The target was the UDP-4-amino-4,6-dideoxy-N-acetyl-beta-L-altrosamine N-acetyltransferase of Nitrincola, possibly a single domain of it: MTNKDLPLLLTWRNHPDIRKFMYTQHEITLSEHQNWFDKVSRDPTRQLLLYYDYYNPVGFCQFTINKHRAEWGFYLSPEATTGAGTRLGKTALNYAFDEMQLHKVSGEALDFNLPSVKFHRKLGFVDEGCLRDHAEIDGKYYDIYCFGLLKTEWHSKREKL

The starting design was a 63-residue minibinder: MKKYDDDETYAVKLPDGGTYIVTLPRIEKKDDETAEELAERKKKIIAEALGVDPDKLKIIYSN

In silico complex, binder last:
Amino acid sequence: MTNKDLPLLLTWRNHPDIRKFMYTQHEITLSEHQNWFDKVSRDPTRQLLLYYDYYNPVGFCQFTINKHRAEWGFYLSPEATTGAGTRLGKTALNYAFDEMQLHKVSGEALDFNLPSVKFHRKLGFVDEGCLRDHAEIDGKYYDIYCFGLLKTEWHSKREKL
Amino acid sequence: MKKYDDDETYAVKLPDGGTYIVTLPRIEKKDDETAEELAERKKKIIAEALGVDPDKLKIIYSN
């Protein structure tokens, strides 16, 4: 992912189907998005991945790395077809465990983000807790579900996907 | 659907940017092609898919 991709990612990030599941609900300006990119691209603990399926950009994934553990976050193009999420997830986790040599990947989802909760479980993430009323969005409180996946668990699971 | 079973996935880097992950149909080695020639042809095909200069990208892994 490079600076040329920011307008596309801005379009995805601001899409109603994606934005409704973000902790920051307001529309992001191009200036805000540029400032974010400038910061994260300089940070050696941050990995930004843009996924192409043939000639089509289909999704975005990021990792925040602390030694051999990383948190991940992702979203698909609103135009992504059936199966694109599983392909992105499989590819991202293979990269994380095989290329980046991570021991563990963690993720989280707002309690109402049912697609993300199901997606993590489909990929073999283990439930690691629920942080009650941990997110405040527009004056309302929501739980956060926490997920974890070990390298050995992924290597076993990916053969079944 | 099984149409992606023969696909190959590449991680590529550009000097001034992050990483791209690209899934393409398997690029088969030609009979008269060296490993180096195949690697260069893969870079050209991937660069076309990404809309970038093939001389600036580096394939860092494939799976």
């Amino acid at each position: 992912m490079t600076n040329k991709d920011l307008p596309l990612l801005l379009t995805w990030r601001n899409h109603p189907d994606i934005r409704k599941f973000m902790y920051t609900q307001h529309e992001i300006t191009l200036s805000e998005h540029q400032n974010w990119f400038d910061k994260v691209s300089r940070d050696p603990t941050r990995q930004l991945l843009l996924y192409y399926d043939y000639y089509n950009p289909v999704g975005f994934c990021q990792f925040t790395i602390n030694k051999h553990r990383a948190e991940w976050g992702f979203y698909l193009s609103p135009e992504a077809t059936t199966g694109a999420g599983t392909r992105l997830g499989k590819t991202a986790l293979n990269y994380a465990f095989d290329e980046m040599q991570l021991h563990k990947v963690s993720g989280e989802a707002l309690d109402f983000n049912l697609p993300s909760v199901k997606f993590h479980r489909k990929l073999g993430f283990v439930d690691e807790g629920c942080l009650r009323d941990h997110a405040e969005i527009d004056g309302k409180y929501y739980d956060i579900y926490c997920f974890g996946l070990l390298k050995t668990e992924w290597h076993s699971k990916r053969e079944k996907l | 659907m099984k149409k992606y079973d023969d696909d190959e996935t590449y991680a590529v880097k550009l000097p001034d940017g992050g990483t791209y992950i690209v899934t393409l149909p398997r690029i088969e080695k030609k009979d008269d092609e060296t490993a180096e020639e195949l690697a260069e042809r893969k870079k050209k095909i991937i660069a076309e898919a990404l809309g970038v200069d093939p001389d600036k990208l580096k394939i860092i892994y494939s799976n």

The site centred on the target's strand from Gln47 to Asp53, flanked by its N-terminus, a loop bearing Tyr54 and Tyr55, and a helical stretch from Arg87 to Glu99. The binder's second strand paired with that target strand through backbone hydrogen bonds. All structures and binding effects described here were computed, and none was measured. Each round made swaps in the best binder so far, called the template, and was judged against it.

Round 1 combined Tyr20→Leu and Thr23→Met in the binder's pairing strand. Tyr20 had lain against target Met1, Thr2, Asp5, Leu50 and Tyr52, hydrogen bonding to Thr2 and Asp5, while Thr23 made backbone bonds to target Tyr52 and Tyr54. Computed binding fell steeply, and no reliable pose emerged. Leucine has neither tyrosine's broad ring nor its hydroxyl, a plausible cause, although Met23 may have contributed.

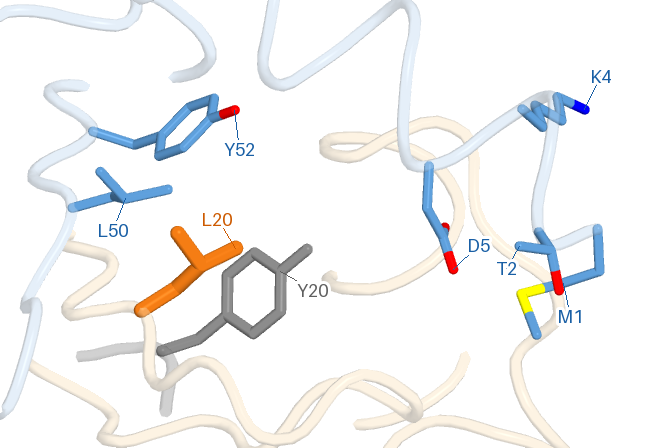
Tyr20→Leu near target Met1, Thr2, Asp5 and Tyr52, with the old side chain gray, the new one orange and target residues blue. These views use one predicted model apiece and draw its polar contacts as dashes; the description keeps to bonds found in a majority of the models.

Round 2 tried Thr23→Pro, at that same backbone link, and Ala49→Lys, where the binder's helix met target Tyr55. The modelled interaction got weaker. Pro23 rested on target Tyr52 and Asp53 without the pairing bonds, and Lys49 bonded to the backbone of target Tyr54. Proline has no amide hydrogen to donate, so it probably frayed the shared sheet.

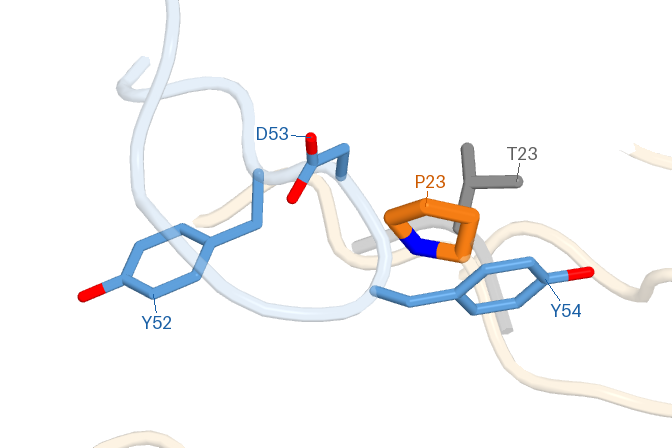
Thr23→Pro beside target Tyr52, Asp53 and Tyr54.

Round 3 rewrote the pairing strand with Gly18→Phe, Thr19→Leu, Tyr20→His and Ile21→Asp. Gly18 and Thr19 had backbone bonds to target Met1, and Tyr20 covered the target's N-terminal patch. Ile21 paired with target Leu50 and Tyr52, its side chain among Tyr51, Thr91 and Tyr95. The variant was expected to be a much weaker binder and could not be placed with confidence. Burying aspartate in that largely nonpolar pocket was one likely cost among several.

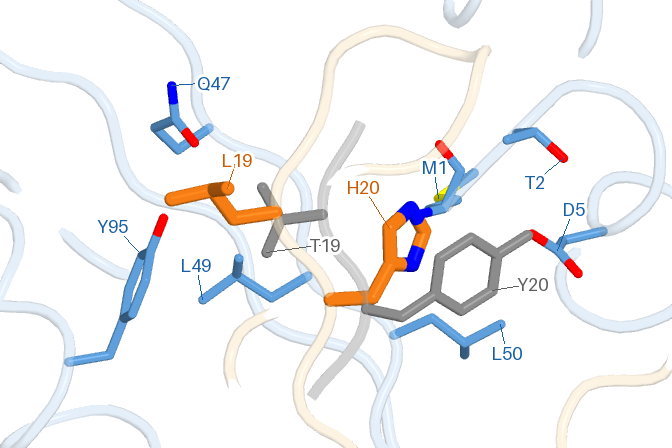
Thr19→Leu and Tyr20→His, laid onto the template's pose, near target Met1, Asp5, Leu49 and Leu50.

In round 4, Tyr4→Gln and Ile60→His replaced residues touching target Arg87 and Tyr95, respectively. Computed binding stayed about level, and the template stood. Gln4 still met target Arg87, while His60 only grazed Glu99, suggesting that neither original side chain was essential.

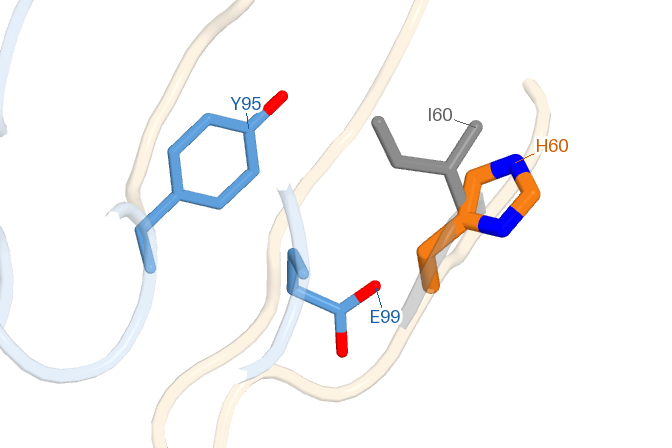
Ile60→His near target Tyr95 and Glu99.

Round 5 brought Tyr4→Leu, Asp7→Leu, Leu50→Phe and Asn63→Asp. Tyr4 had touched target Arg87, Asp7 had hydrogen bonded to target Tyr54, the binder's Leu50 had leaned on target Tyr52, and Asn63 had brushed target Asn94. Together the swaps were predicted to destabilize the complex severely, leaving no dependable pose. Losing the Asp7 bond or crowding position 50 could have been responsible.

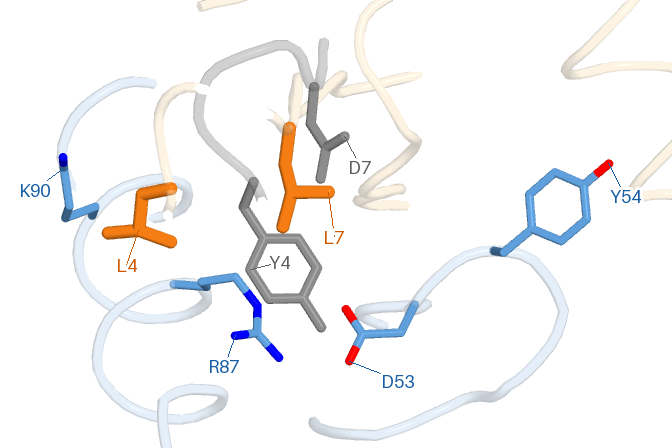
Tyr4→Leu and Asp7→Leu near target Tyr54, Arg87 and Lys90.

Round 6 made Gly18→Arg, Thr19→Ile and Ile21→Gln along the strand, where the old residues spanned target Met1, Leu49 and the Tyr95 pocket, plus Glu48→Arg against target Tyr55. The modelled interaction became far weaker, with no convincing placement. Glutamine's amide may have lacked partners in the pocket, though the other swaps cloud that reading.

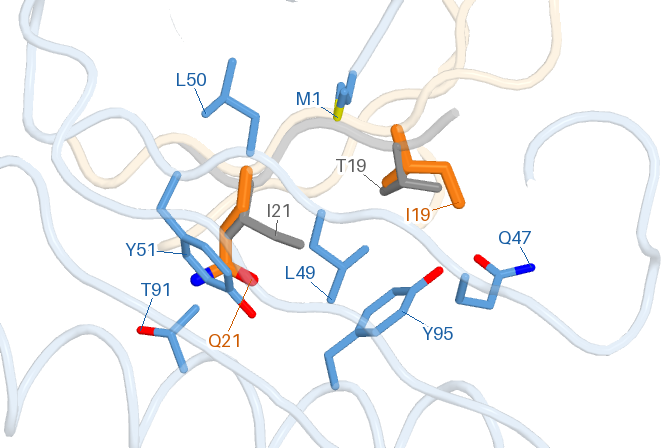
Ile21→Gln and Thr19→Ile, laid onto the template's pose, near target Leu49, Tyr51 and Tyr95.

Round 7 changed only Lys30→Ala, in a binder loop with no lasting target contact. Predicted binding hardly moved, so the swap was not kept. Alanine also stayed clear of the target, as suits a position outside the interface.

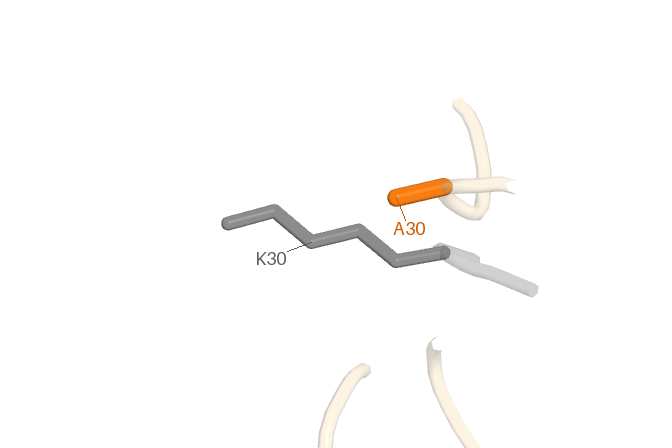
Lys30→Ala, with no target residue close enough to draw.

Round 8 introduced Ile21→Phe, Pro25→Tyr, Glu48→Met and Ile60→Tyr. Ile21 had sat in the pocket, while the others touched target Tyr54, Tyr55 and Tyr95, in that order. Computed binding dropped sharply, and the pose was uncertain. The added rings may have been too bulky, particularly at position 21, between the target's strand and helix.

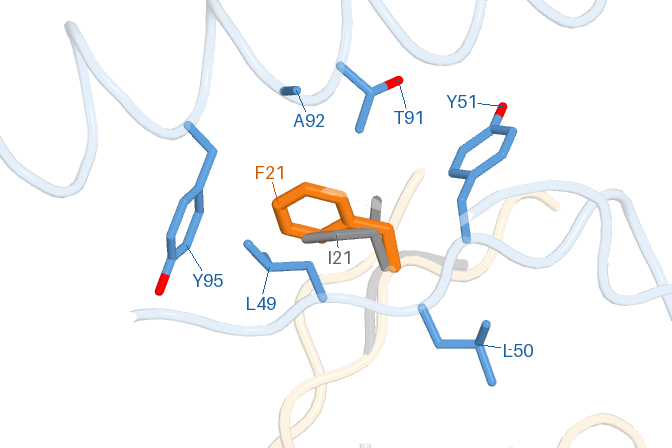
Ile21→Phe among target Leu49, Tyr51, Thr91, Ala92 and Tyr95.

Round 9 tested Ile21→Val alone, trimming the side chain that reached target Tyr51, Thr91 and Tyr95. The result was expected to bind about as well, and the template remained. Val21 kept the backbone pairing and touched target Leu49 and Tyr51, but no longer Thr91 or Tyr95. A smaller aliphatic residue apparently sufficed.

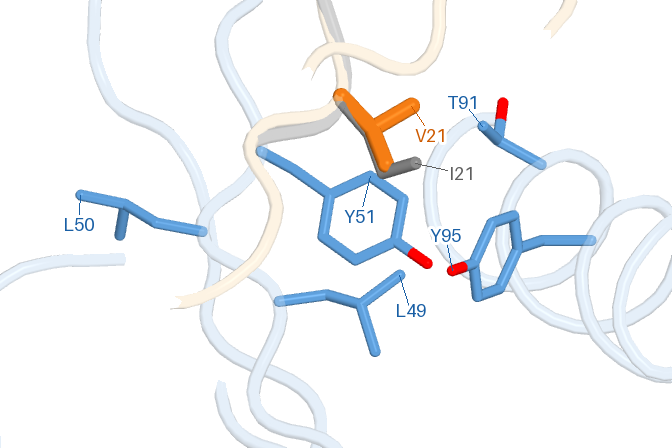
Ile21→Val among target Leu49, Tyr51, Thr91 and Tyr95.

Round 10 paired Pro25→Val, next to target Tyr54, with Val52→Tyr, in a loop that skimmed target Lys4. A large destabilization of the complex was predicted, without a trustworthy pose. Such sparse contacts explain little; proline may have held its loop in shape, or tyrosine may have crowded the target's N-terminus.

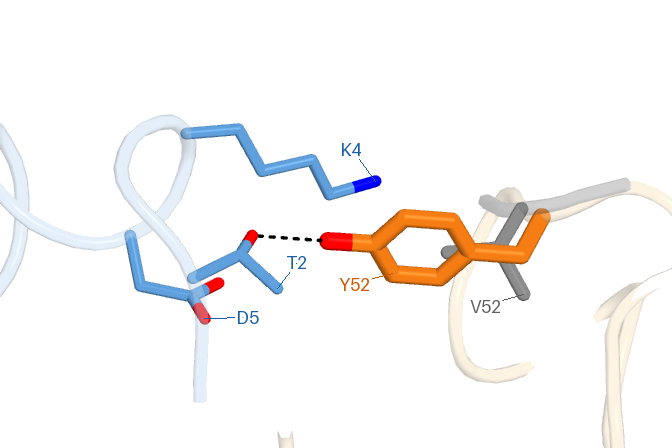
Val52→Tyr near target Thr2, Lys4 and Asp5.

Round 11 made Thr19→Leu and Ile21→Leu, replacing the residues that lay on target Leu49 and in the neighbouring pocket. Computed binding went up greatly, and this became the template. Leu19 reached target Tyr95 as well as Leu49, though it lost a backbone bond to Leu50. Leu21 kept isoleucine's contacts and added target Leu49 and Ala92, and the binder's Tyr61 gained a hydrogen bond to target Asp98. The leucines probably filled the hydrophobic groove more completely, but their shares cannot be separated. Leu19 had also appeared in round 3, so it was no guarantee by itself.

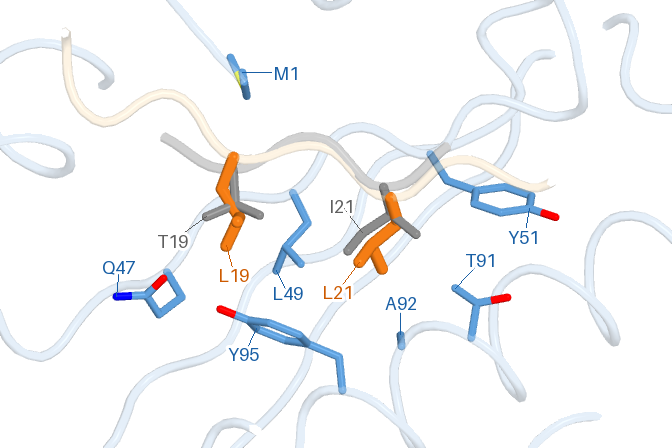
Ile21→Leu and Thr19→Leu against target Leu49, Tyr51, Ala92 and Tyr95.

Round 12 tried Leu50→Met, where the binder's helix rested on target Tyr52. The swap was predicted to stabilize the complex and was carried forward. Met50 kept that contact. Elsewhere, binder Thr9 and Thr23 gained hydrogen bonds to target Asn94 and Thr91, respectively, while Tyr20 let go of target Thr2. Flexible methionine may have let the binder settle toward the target's helix.

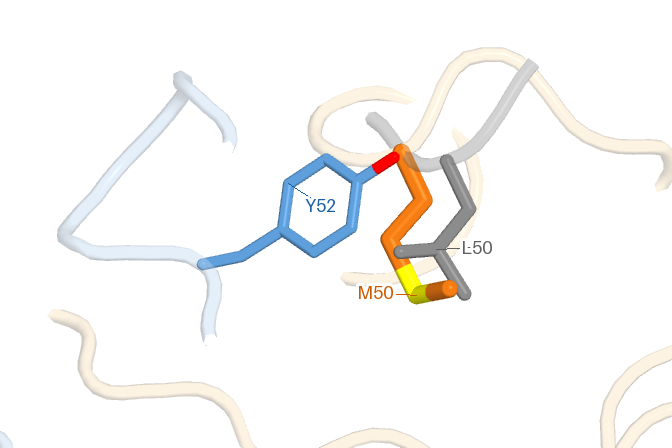
Leu50→Met against target Tyr52.

Round 13 applied Leu19→Glu and Leu21→Arg to the residues covering target Leu49 and filling the pocket. The modelled interaction weakened drastically, and no credible pose was found. Charged groups are costly to strip of water, and this groove probably offered little in return.

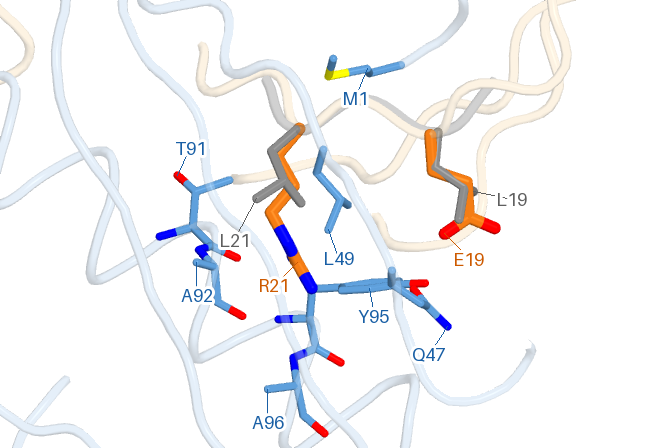
Leu21→Arg and Leu19→Glu, laid onto the template's pose, near target Leu49, Thr91 and Tyr95.

Round 14 combined Thr9→Val, Leu19→Phe, Ala49→Thr and Tyr61→Trp. Thr9 and Tyr61 had hydrogen bonded to target Asn94 and Asp98, Leu19 lay on target Leu49, and Ala49 met target Tyr55. This was expected to be a far weaker binder. Phe19 spread onto target Gln47 and Tyr95, and Thr49 added target Tyr52, but both hydrogen bonds disappeared. Binder Leu21 also left target Tyr51, and Thr23 lost its bond to target Thr91. Extra bulk may have shifted the strand out of its seat.

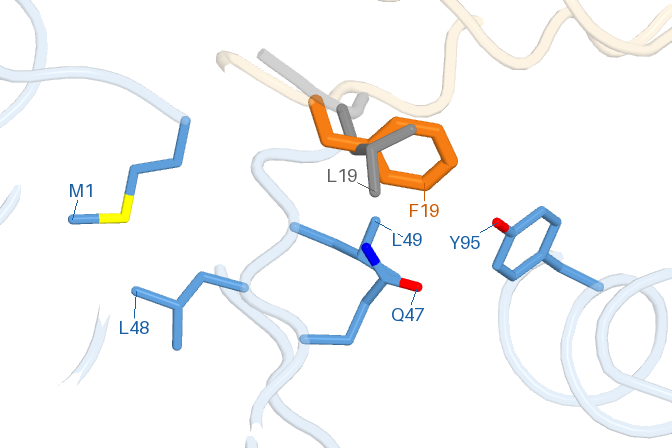
Leu19→Phe near target Gln47, Leu49 and Tyr95.

Round 15 made Thr9→Phe, Leu14→Thr, Lys44→Arg and Lys58→Glu. Only Thr9 had steadily touched the target, at Lys90, Thr91 and Asn94. Computed binding rose, and all four swaps entered the template. Phe9 lay on target Lys90 and Thr91 without the Asn94 bond, and the binder's Asp5 formed a salt bridge with target Lys90. A ring against lysine's aliphatic stem is a plausible gain, though the other swaps, still out of contact, may have helped indirectly. Tyr61 again lost its bond to target Asp98, so that bond and Thr9's both seemed dispensable.

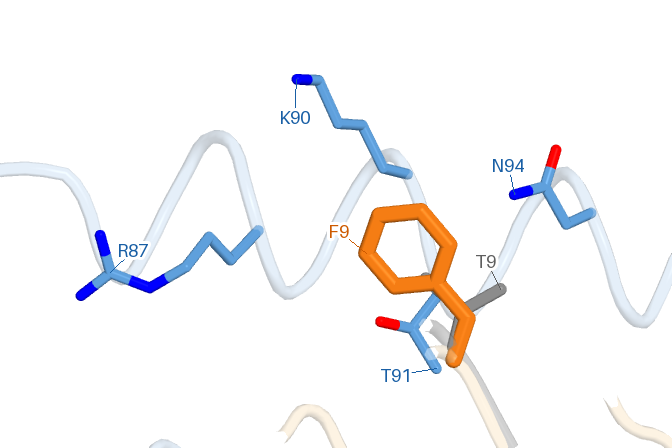
Thr9→Phe near target Arg87, Lys90, Thr91 and Asn94.

Round 16 tried Lys2→Pro and Asp32→Ala, both away from the target, with Asp7→Leu at the bond to target Tyr54 and Met50→Leu over target Tyr52. Predicted binding went down. Leu7 moved to target Arg87, the salt bridge to target Lys90 vanished, and the binder's Leu50 still touched target Tyr52. Those lost polar contacts and the reversal of round 12 were both likely contributors.

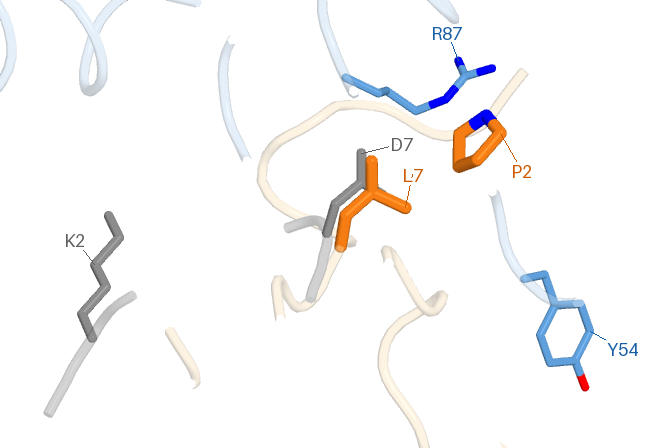
Asp7→Leu and Lys2→Pro, shown with target Tyr54 and Arg87.

Round 17 joined Asp7→Asn, beside target Tyr54, with Leu21→Lys, whose leucine touched target Leu49, Tyr51, Cys61, Thr91, Ala92 and Tyr95. The pair was predicted to destabilize the complex heavily, and the binder found no settled position. Asparagine can still hydrogen bond, making a buried lysine charge the likelier cause.

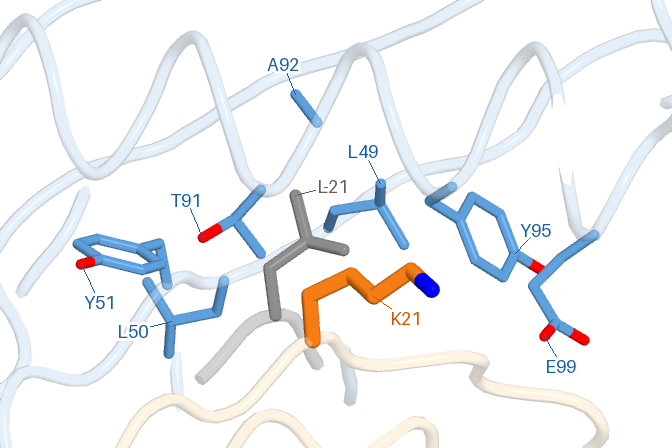
Leu21→Lys among target Leu49, Tyr51, Thr91 and Tyr95.

The best design overall came from round 15 and carried Thr9→Phe, Leu14→Thr, Thr19→Leu, Ile21→Leu, Lys44→Arg, Leu50→Met and Lys58→Glu. It had a confidently modelled interface and was expected to be a far stronger binder than the start: MKKYDDDEFYAVKTPDGGLYLVTLPRIEKKDDETAEELAERKKRIIAEAMGVDPDKLEIIYSN

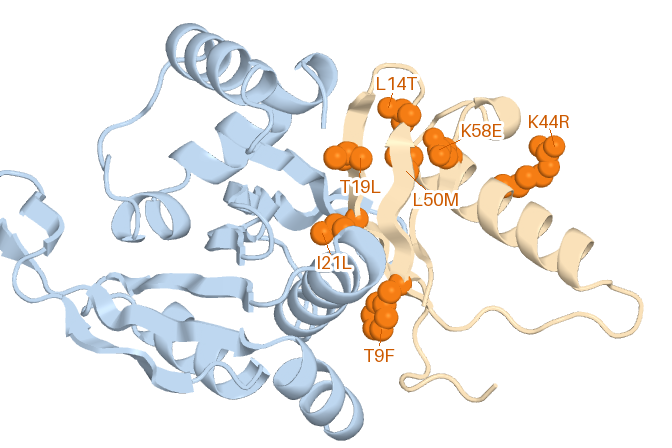
The final complex, with the target pale blue, the binder pale orange and side chains that differ from the start as orange spheres.

For this target, the predictions favored a binder strand paired with target Leu50, Tyr52 and Tyr54, presenting leucines at positions 19 and 21 to the groove around target Leu49, Tyr51 and Tyr95. Valine could stand in for isoleucine at 21, but every variant with a polar, charged or aromatic residue there fared badly, always alongside other swaps. The best models kept Tyr20 over the target's N-terminal patch and Thr23 bonded to target Tyr51 and Thr91.

Around that core, they favored binder Met50 on target Tyr52, the only gain isolated by a single swap. Less directly, they supported Phe9 and Asp5 at target Lys90, and Asp7 and Pro25 at target Tyr54. Binder positions 4, 30 and 60 appeared tolerant of some change. The predictions argued against charge or large rings in the groove, and against proline in the pairing strand.